# Antibody Fv variants against Asl8081

The target is Asl8081, a protein from Nostocales; the sequence used may be one domain of it. The site is a largely helical surface with adjoining loops, where charged side chains surround hydrophobic patches.

Target sequence: MTYITSIERIGIAKATQKNISQILTIRFKDVPTELVEKLNKLYDIELLNQLLEKAVTIGSISEFGQQLSQEDKKIDNETSK

Starting Fv: VH: EVQLVESGGGLVQPGGSLRLSCAASGFTFSDYSMNWVRQAPGKGLEWVGEIEAKVFGGTTHYAESVKGRFTISRDDSKNSLYLQMNSLKTEDTAVYYCARLGYGPVPGSPESENQAPWGQGTTVTVSS VL: DIVMTQTPLSLSVTPGQPASISCKSSQSLVTKRRPNELNWVLQKPGQSPQRLIYEISNRASGVPDRFSGSGSGTDFTLKISRVEAEDVGVYYCMQDLQNPTFGQGTKLEIK

The two are predicted to dock like this:
Amino acid sequence: MTYITSIERIGIAKATQKNISQILTIRFKDVPTELVEKLNKLYDIELLNQLLEKAVTIGSISEFGQQLSQEDKKIDNETSK
Amino acid sequence: EVQLVESGGGLVQPGGSLRLSCAASGFTFSDYSMNWVRQAPGKGLEWVGEIEAKVFGGTTHYAESVKGRFTISRDDSKNSLYLQMNSLKTEDTAVYYCARLGYGPVPGSPESENQAPWGQGTTVTVSS
Amino acid sequence: DIVMTQTPLSLSVTPGQPASISCKSSQSLVTKRRPNELNWVLQKPGQSPQRLIYEISNRASGVPDRFSGSGSGTDFTLKISRVEAEDVGVYYCMQDLQNPTFGQGTKLEIK
Repeated sequence: MTYITSIERIGIAKATQKNISQILTIRFKDVPTELVEKLNKLYDIELLNQLLEKAVTIGSISEFGQQLSQEDKKIDNETSK
Repeated sequence: EVQLVESGGGLVQPGGSLRLSCAASGFTFSDYSMNWVRQAPGKGLEWVGEIEAKVFGGTTHYAESVKGRFTISRDDSKNSLYLQMNSLKTEDTAVYYCARLGYGPVPGSPESENQAPWGQGTTVTVSS
Repeated sequence: DIVMTQTPLSLSVTPGQPASISCKSSQSLVTKRRPNELNWVLQKPGQSPQRLIYEISNRASGVPDRFSGSGSGTDFTLKISRVEAEDVGVYYCMQDLQNPTFGQGTKLEIK
């Protein structure tokens, strides 16, 4: 894996985070600041794409926030020792 | 200016109860999860618990050492955080801080939202 | 709970010299979903704690650029390039991946 690939992945993640925030702002107007803070910590592109879809379809900002909080607290398997 | 001010500390006997308050100002309190952290005399920092912002469901989480004895609550209309402490033990003697933990900048947010404030603390002494 | 272990626990530094503090976590703080859950907090004498570094290497507002953080996985480092008298206090690392836990603290003193 090259440095260029890692930088590109970070760029995709940040762009997707921004798009999710924009959709939520359009739909719900008042997006709590900590929700955006938690979203901006996510760099798993597959999860971000799922959240992008949910930003379009979810019924309330609180429902999105609760789902985001659940993902934030999950412990994934790690490849580090 | 962003401020957190704790109150309600004092001297209490083992087995007693005490309620701490934290008044917040200078930021949108309801947007943030809030934490209690304590520091026993001459010791390091120990996280006590958290209450999430309403948008995340408002759930509470506790350190194992206080679970079942302490209850965290908030009143967003009063910008206030509370810690109800029951069945107090001598090892609960500490300075108790309210704090906003877990912070990263959000583009376009006011600088007051980009801080991670701690209060000045309130002292709880549990002694016979 | 994730255990945070700091070394050294006490550090005495001549003004103008560098300082380095190590923090090790009992499990990786980097996940596929959410990397960078390591923070540094300073408690100056007689004061409340204040945040220095968030997400491993980002300085909080108002923190001088002589402070820097680095590391990944389980091994993290706080460095002060040139220690000044105002830097005295106790430095804590803290993880925020799970319920927050703090290291034991490193007391920094001036010789």

All structures here are predictions, and every effect on binding is judged from those models rather than measured. H: and L: mark the binder's heavy and light chains, and unprefixed residues belong to the target. Numbering is sequential along each chain, not by an antibody scheme. Each trial modifies the reference, the best design so far, and is compared with it.

1. H:S109->A changes a CDR-H3 serine that grazes T33, and L:E37->Q changes a CDR-L1 glutamate salt-bridged to K41. The variant is predicted to bind much more tightly and becomes the reference. Both new residues only brush those partners, and H:Y32 leaves T33, but K41 gains a hydrogen bond from the H:Y103 backbone and packing from L:E55. This rearrangement may outweigh the lost salt bridge, though neither mutation can be credited alone.

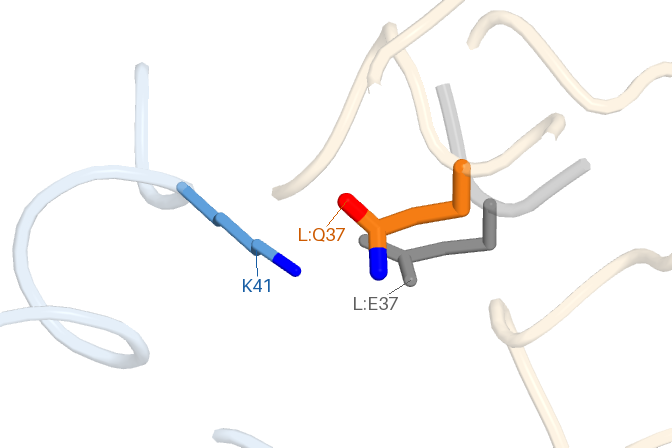
L:E37->Q beside K41, with the old side chain gray, the new one orange and the target blue. Only one of the repeated predictions is pictured each time, with dashes for its possible hydrogen bonds; some don't hold up in repeat predictions, and the text doesn't count them.

2. H:D31->S replaces a CDR-H1 residue resting on P32, and H:G102->A adds a methyl group in CDR-H3, at the edge of E37. The pair is computed to be strongly unfavorable. H:S31 only skims P32 and E34, while H:A102 packs against E34. H:H61 loses K73, and L:R34 loses its salt bridge to D72. Poorer cover of P32 or a less flexible CDR-H3 could be responsible.

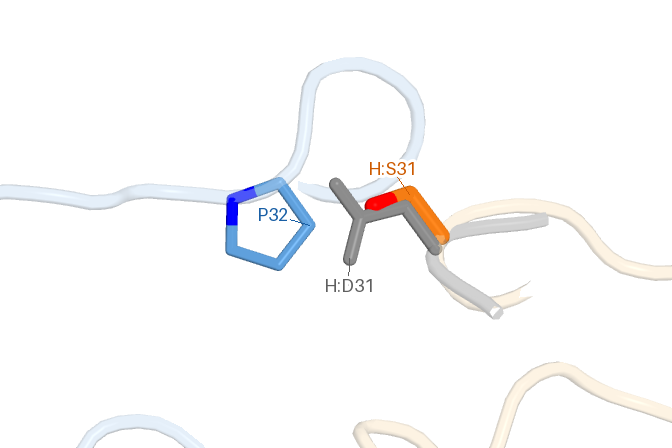
H:D31->S beside target P32.

3. H:S33->I in CDR-H1 comes with H:V55->A in CDR-H2. The serine hydrogen-bonds to E34 through backbone and side chain; the valine lies against P32 and I61 and shares a backbone hydrogen bond with Q66. Predicted binding is much weaker. No reliable pose emerges, so the cause is uncertain, but the mutations remove both a hydroxyl and hydrophobic bulk that the reference uses.

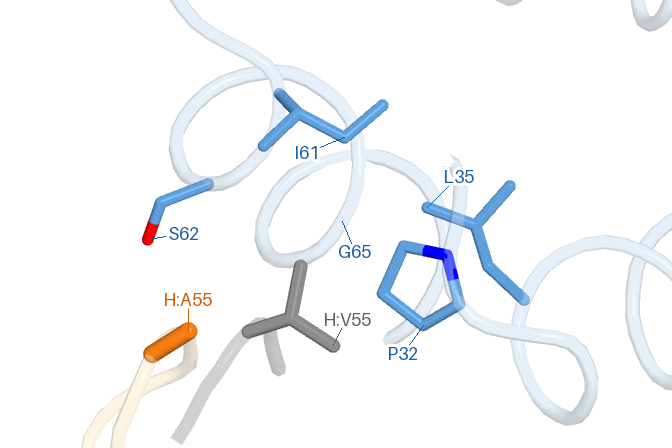
H:V55->A, overlaid on the reference pose, with target P32, L35, I61, S62 and G65.

4. H:F56->G removes a CDR-H2 ring nestled among E34, L35, K38, G65 and S69. This variant is predicted to bind far more weakly. It cannot be placed on the target with confidence. Glycine probably leaves the ring's space empty and loosens the loop.

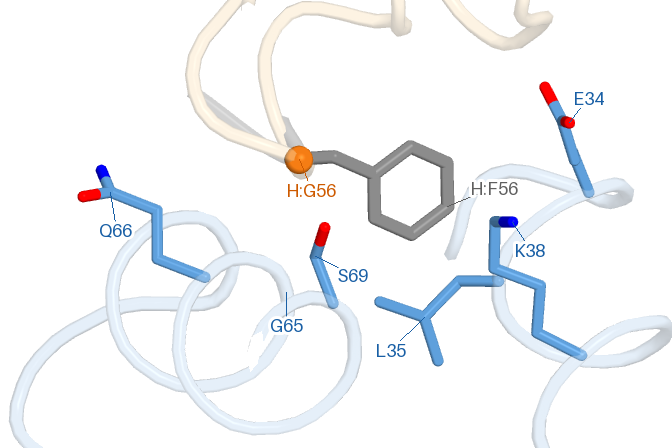
H:F56->G, overlaid on the reference pose, with target E34, L35, K38, G65 and S69.

5. H:K54->Q alters a CDR-H2 lysine that just reaches S62, and L:T31->K alters a CDR-L1 threonine that packs and hydrogen-bonds with D76. The computed effect is strongly unfavorable. L:K31 makes only glancing contact with I75, E78, T79 and S80. H:D31 and H:Y32 pick up T33, while H:H61 loses K73. Lysine may be too long to reproduce threonine's fit against D76, although the heavy-chain mutation could also contribute.

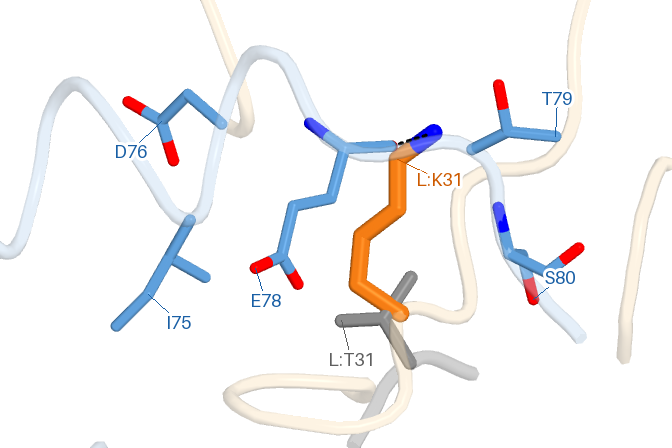
L:T31->K with target I75, D76, E78, T79 and S80.

6. L:K32->Q neutralizes a CDR-L1 lysine lying against D44 and E78. The variant is predicted to bind much more weakly. Its pose is too uncertain for contacts to be read. Attraction between the lysine and these acidic residues likely helps hold the loop in place.

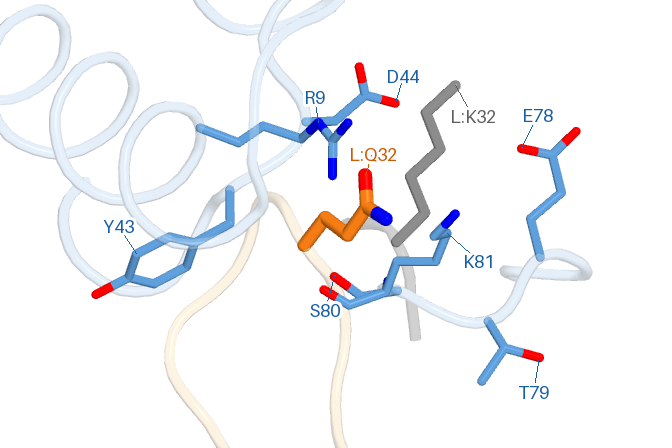
L:K32->Q, overlaid on the reference pose, with target residues including Y43, D44 and E78.

7. L:K32->R puts arginine in place of the lysine on D44 and E78, while L:Q37->E restores glutamate where glutamine brushes K41. Together they are computed to be unfavorable. L:R32 forms a salt bridge with D44, and L:E37 regains its bridge to K41. Added salt bridges thus do not guarantee a better design; the cost may lie in lost packing on E78 or in partly undoing trial 1.

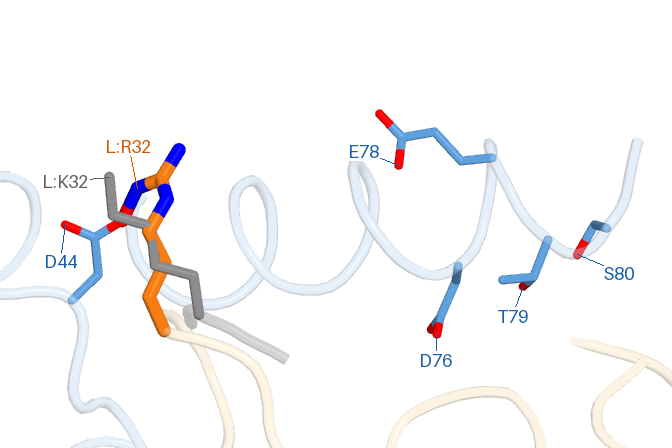
L:K32->R with target D44, D76, E78, T79 and S80.

8. H:F56->E puts a carboxylate where the ring meets E34, L35, K38, G65 and S69. Binding is predicted to be far weaker. The model offers no dependable pose. Although K38 is a possible partner, glutamate probably covers L35 poorly and may be repelled by E34.

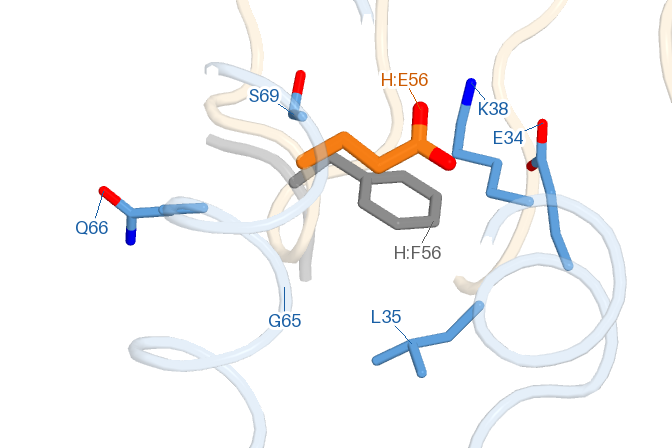
H:F56->E, overlaid on the reference pose, with target E34, L35, K38, G65 and S69.

9. H:S33->D replaces the serine hydrogen-bonded to E34. The mutation is computed to be highly unfavorable. No trustworthy pose results. A likely reason is that aspartate trades a hydrogen-bond donor for a negative charge facing the target's carboxylate.

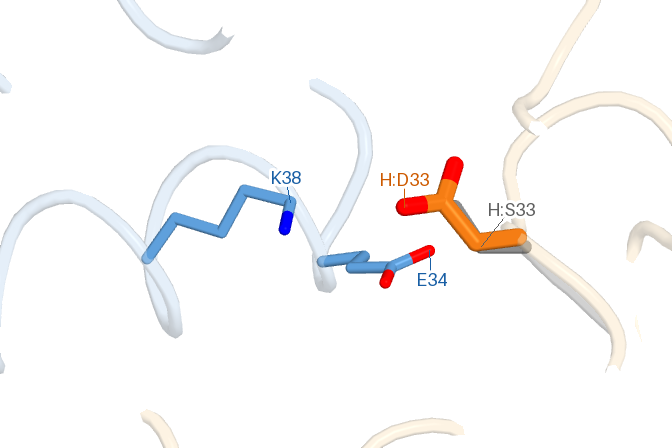
H:S33->D, overlaid on the reference pose, with target E34 and K38.

10. H:F56->M substitutes a flexible hydrophobic chain for the ring among E34, L35, K38, G65 and S69. The variant is predicted to bind much more weakly. Its placement is again uncertain. Taken with glycine and glutamate, this suggests that the pocket needs the ring's size and flat shape as well as its hydrophobicity.

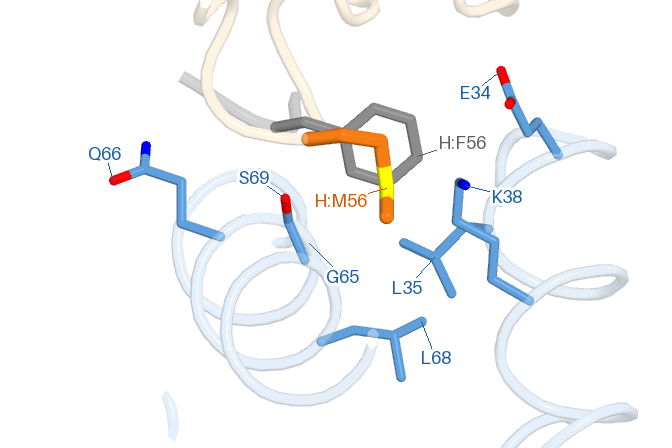
H:F56->M with target E34, L35, K38, G65, Q66, L68 and S69.

11. L:N36->F changes a CDR-L1 asparagine in light contact with Y43. The variant is predicted to bind more tightly and becomes the reference. L:F36 now packs against Y43, as its neighbor L:P35 does. The larger, nonpolar ring plausibly covers tyrosine surface that the small amide could hardly reach.

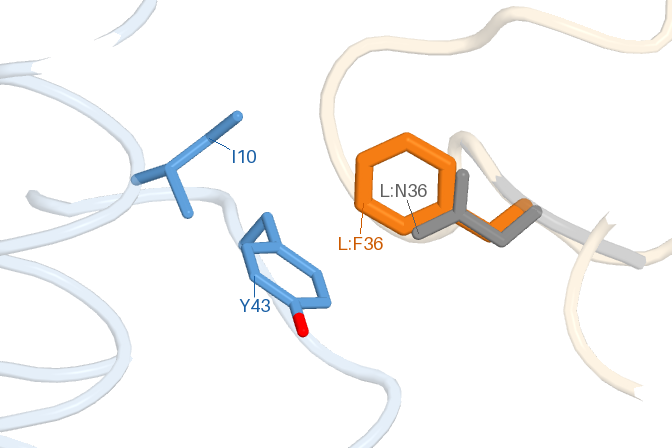
L:N36->F with target I10 and Y43.

12. L:R33->K shortens a CDR-L1 residue that lies against D44, L47, K74 and D76. The arginine's backbone hydrogen-bonds to Y43 and D76, and its side chain to the K74 backbone. Predicted binding is essentially unchanged, and the reference stays. L:K33 keeps the Y43 bond and L47 packing and forms a salt bridge with E71. That bridge may offset the lost contacts, which include L:K32 with D76 and L:E55 packing on K41.

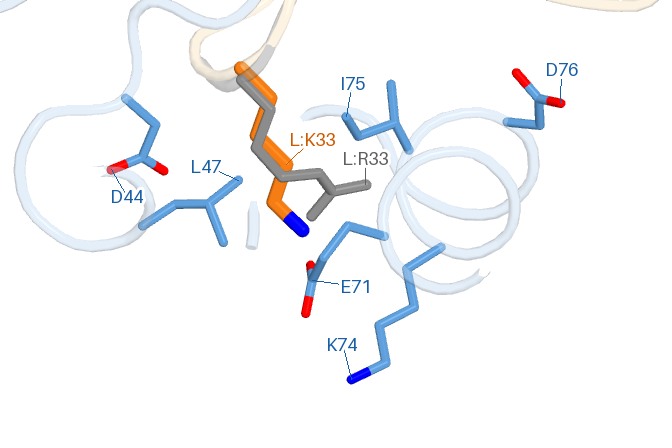
L:R33->K with target D44, L47, E71, K74, I75 and D76.

13. H:S33->A removes just the hydroxyl that bonds to E34. This is computed to be strongly unfavorable. The backbone bond to E34 survives, but H:E52 loses S69, H:V55 loses I61 and H:H61 loses K73, while CDR-L1 gains contacts with I75, D76 and T79. The hydroxyl appears to help seat the heavy chain, consistent with the isoleucine and aspartate results.

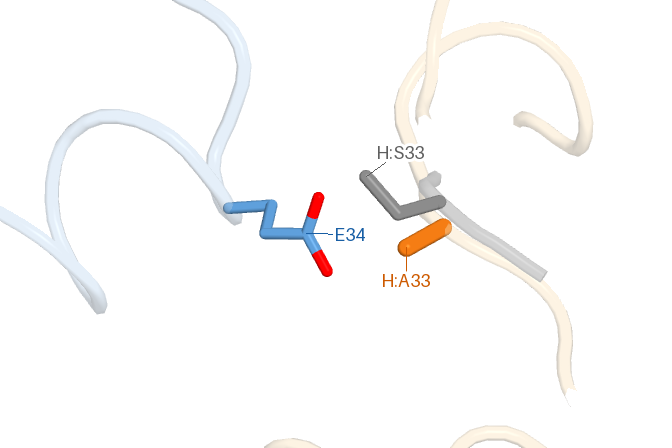
H:S33->A beside target E34.

14. H:K54->Y replaces the lysine grazing S62, and L:R33->Y replaces the arginine engaging Y43, D44, L47, K74 and D76. The pair is predicted to bind far more weakly. H:Y54 still only grazes S62. L:Y33 keeps the Y43 backbone bond and rests on D44, L47 and I75, but lets go of K74 and D76. Heavy-chain packing on I61, S69 and K73 disappears, despite gains elsewhere at T33, D44 and T79. Losing a positive charge near acidic residues may matter, though the mutations are not separated.

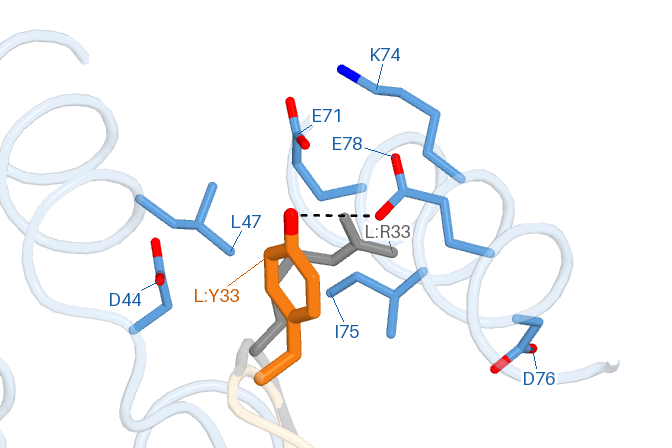
L:R33->Y with target D44, L47, E71, K74, I75, D76 and E78.

15. H:V106->P changes a CDR-H3 valine sitting on T33, V36 and E37. It comes with L:K32->R, whose lysine packs against D44 and E78, salt-bridges E78 and makes backbone bonds to both and to D76. The computed effect is strongly unfavorable. H:P106 loses E37, and L:R32 turns from E78 to bridge D44 and E46. K41 gains a salt bridge from L:D96 but loses its H:Y103 bond, and L:R33 no longer packs on L47 or D76. Proline may distort CDR-H3, or arginine may pull CDR-L1 out of position.

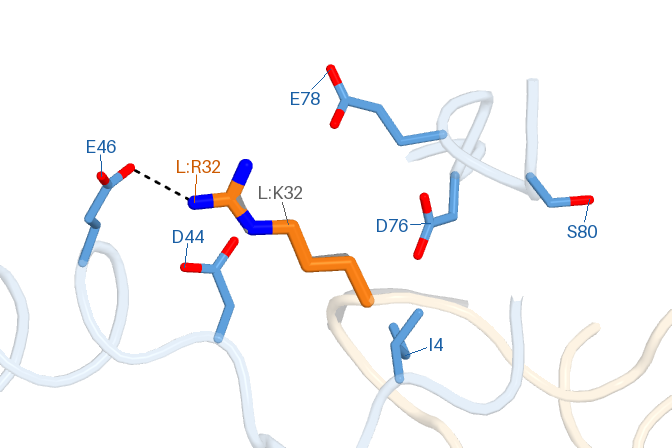
L:K32->R with target I4, D44, E46, D76, E78 and S80.

16. H:Y32->R replaces a CDR-H1 tyrosine that leans on E34. The mutation is computed to be favorable and is carried into the reference. H:R32 keeps that packing and adds salt bridges to E34 and E37. Elsewhere H:V55 gains S62 and L:R33 bridges E71, while H:F56 loses S69, L:K32 loses D76 and L:E55 loses its packing on K41. Arginine probably suits this spot because it can reach glutamates one helical turn apart.

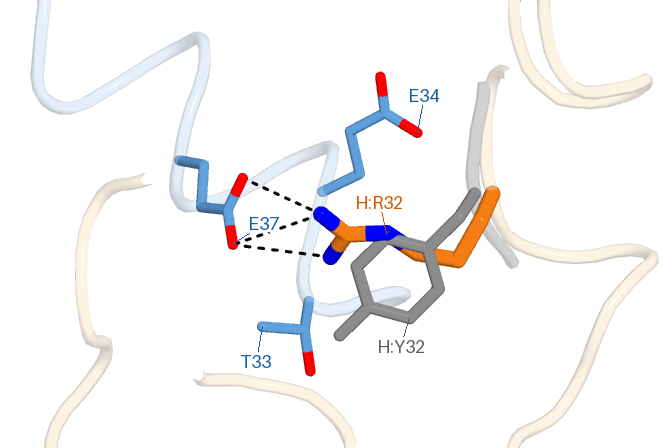
H:Y32->R with target T33, E34 and E37.

17. H:E52->H changes a CDR-H2 glutamate hydrogen-bonded to S69. L:R34->K changes a CDR-L1 arginine that lies against L42 and holds D72 by a salt bridge and a bond to its backbone. The variant is predicted to bind much more weakly. The pose shifts, neither new residue finds a consistent partner, and H:V55 and L:T31 lose S62 and D76 respectively. Lysine may lack arginine's hydrogen-bonding geometry, or histidine may fit poorly beside S69.

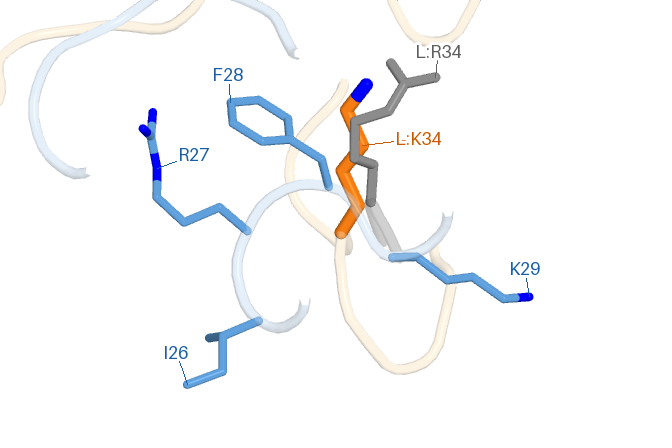
L:R34->K, with the reference binder overlaid on the variant's pose, near target I26, R27, F28 and K29.

The best design overall is that of trial 16, carrying H:Y32->R, H:S109->A, L:N36->F and L:E37->Q. Its interface is modelled with confidence, and it is predicted to bind much more tightly than the start.

Final Fv: VH: EVQLVESGGGLVQPGGSLRLSCAASGFTFSDRSMNWVRQAPGKGLEWVGEIEAKVFGGTTHYAESVKGRFTISRDDSKNSLYLQMNSLKTEDTAVYYCARLGYGPVPGAPESENQAPWGQGTTVTVSS VL: DIVMTQTPLSLSVTPGQPASISCKSSQSLVTKRRPFQLNWVLQKPGQSPQRLIYEISNRASGVPDRFSGSGSGTDFTLKISRVEAEDVGVYYCMQDLQNPTFGQGTKLEIK

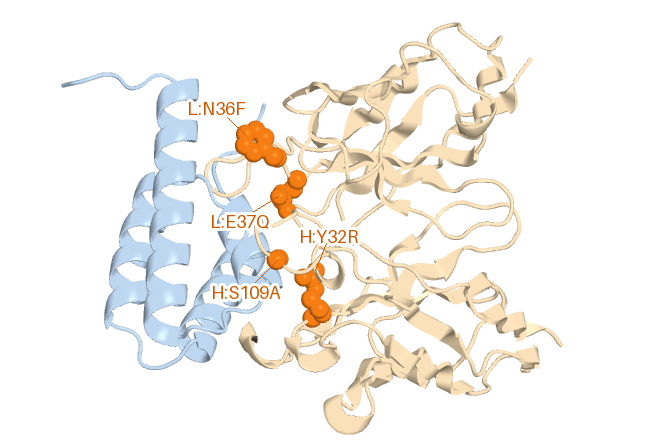
The final complex, with the target pale blue, the binder pale orange and side chains that differ from the start as orange spheres.

On the heavy chain, the predictions favor hydrogen-bond donors and positive charge facing the target's acidic helix: serine at H:33 for E34, and arginine at H:32 for E34 and E37. Beside them, they favor phenylalanine at H:56 in the pocket around L35. The valines at H:55 and H:106 cover nonpolar patches and H:E52 bonds to S69, although these positions are tested only in paired mutations.

On the light chain, the predictions favor a basic CDR-L1 facing D44, E71, D72, D76 and E78, with lysine at L:32 and arginine or lysine at L:33, plus phenylalanine at L:36 against Y43. Paired mutations give less direct support for threonine at L:31, arginine at L:34 and glutamine at L:37. The models argue against removing the H:33 hydroxyl or the H:56 ring, placing an acid at either position, neutralizing L:32, or giving up established packing and backbone bonds just to add a salt bridge.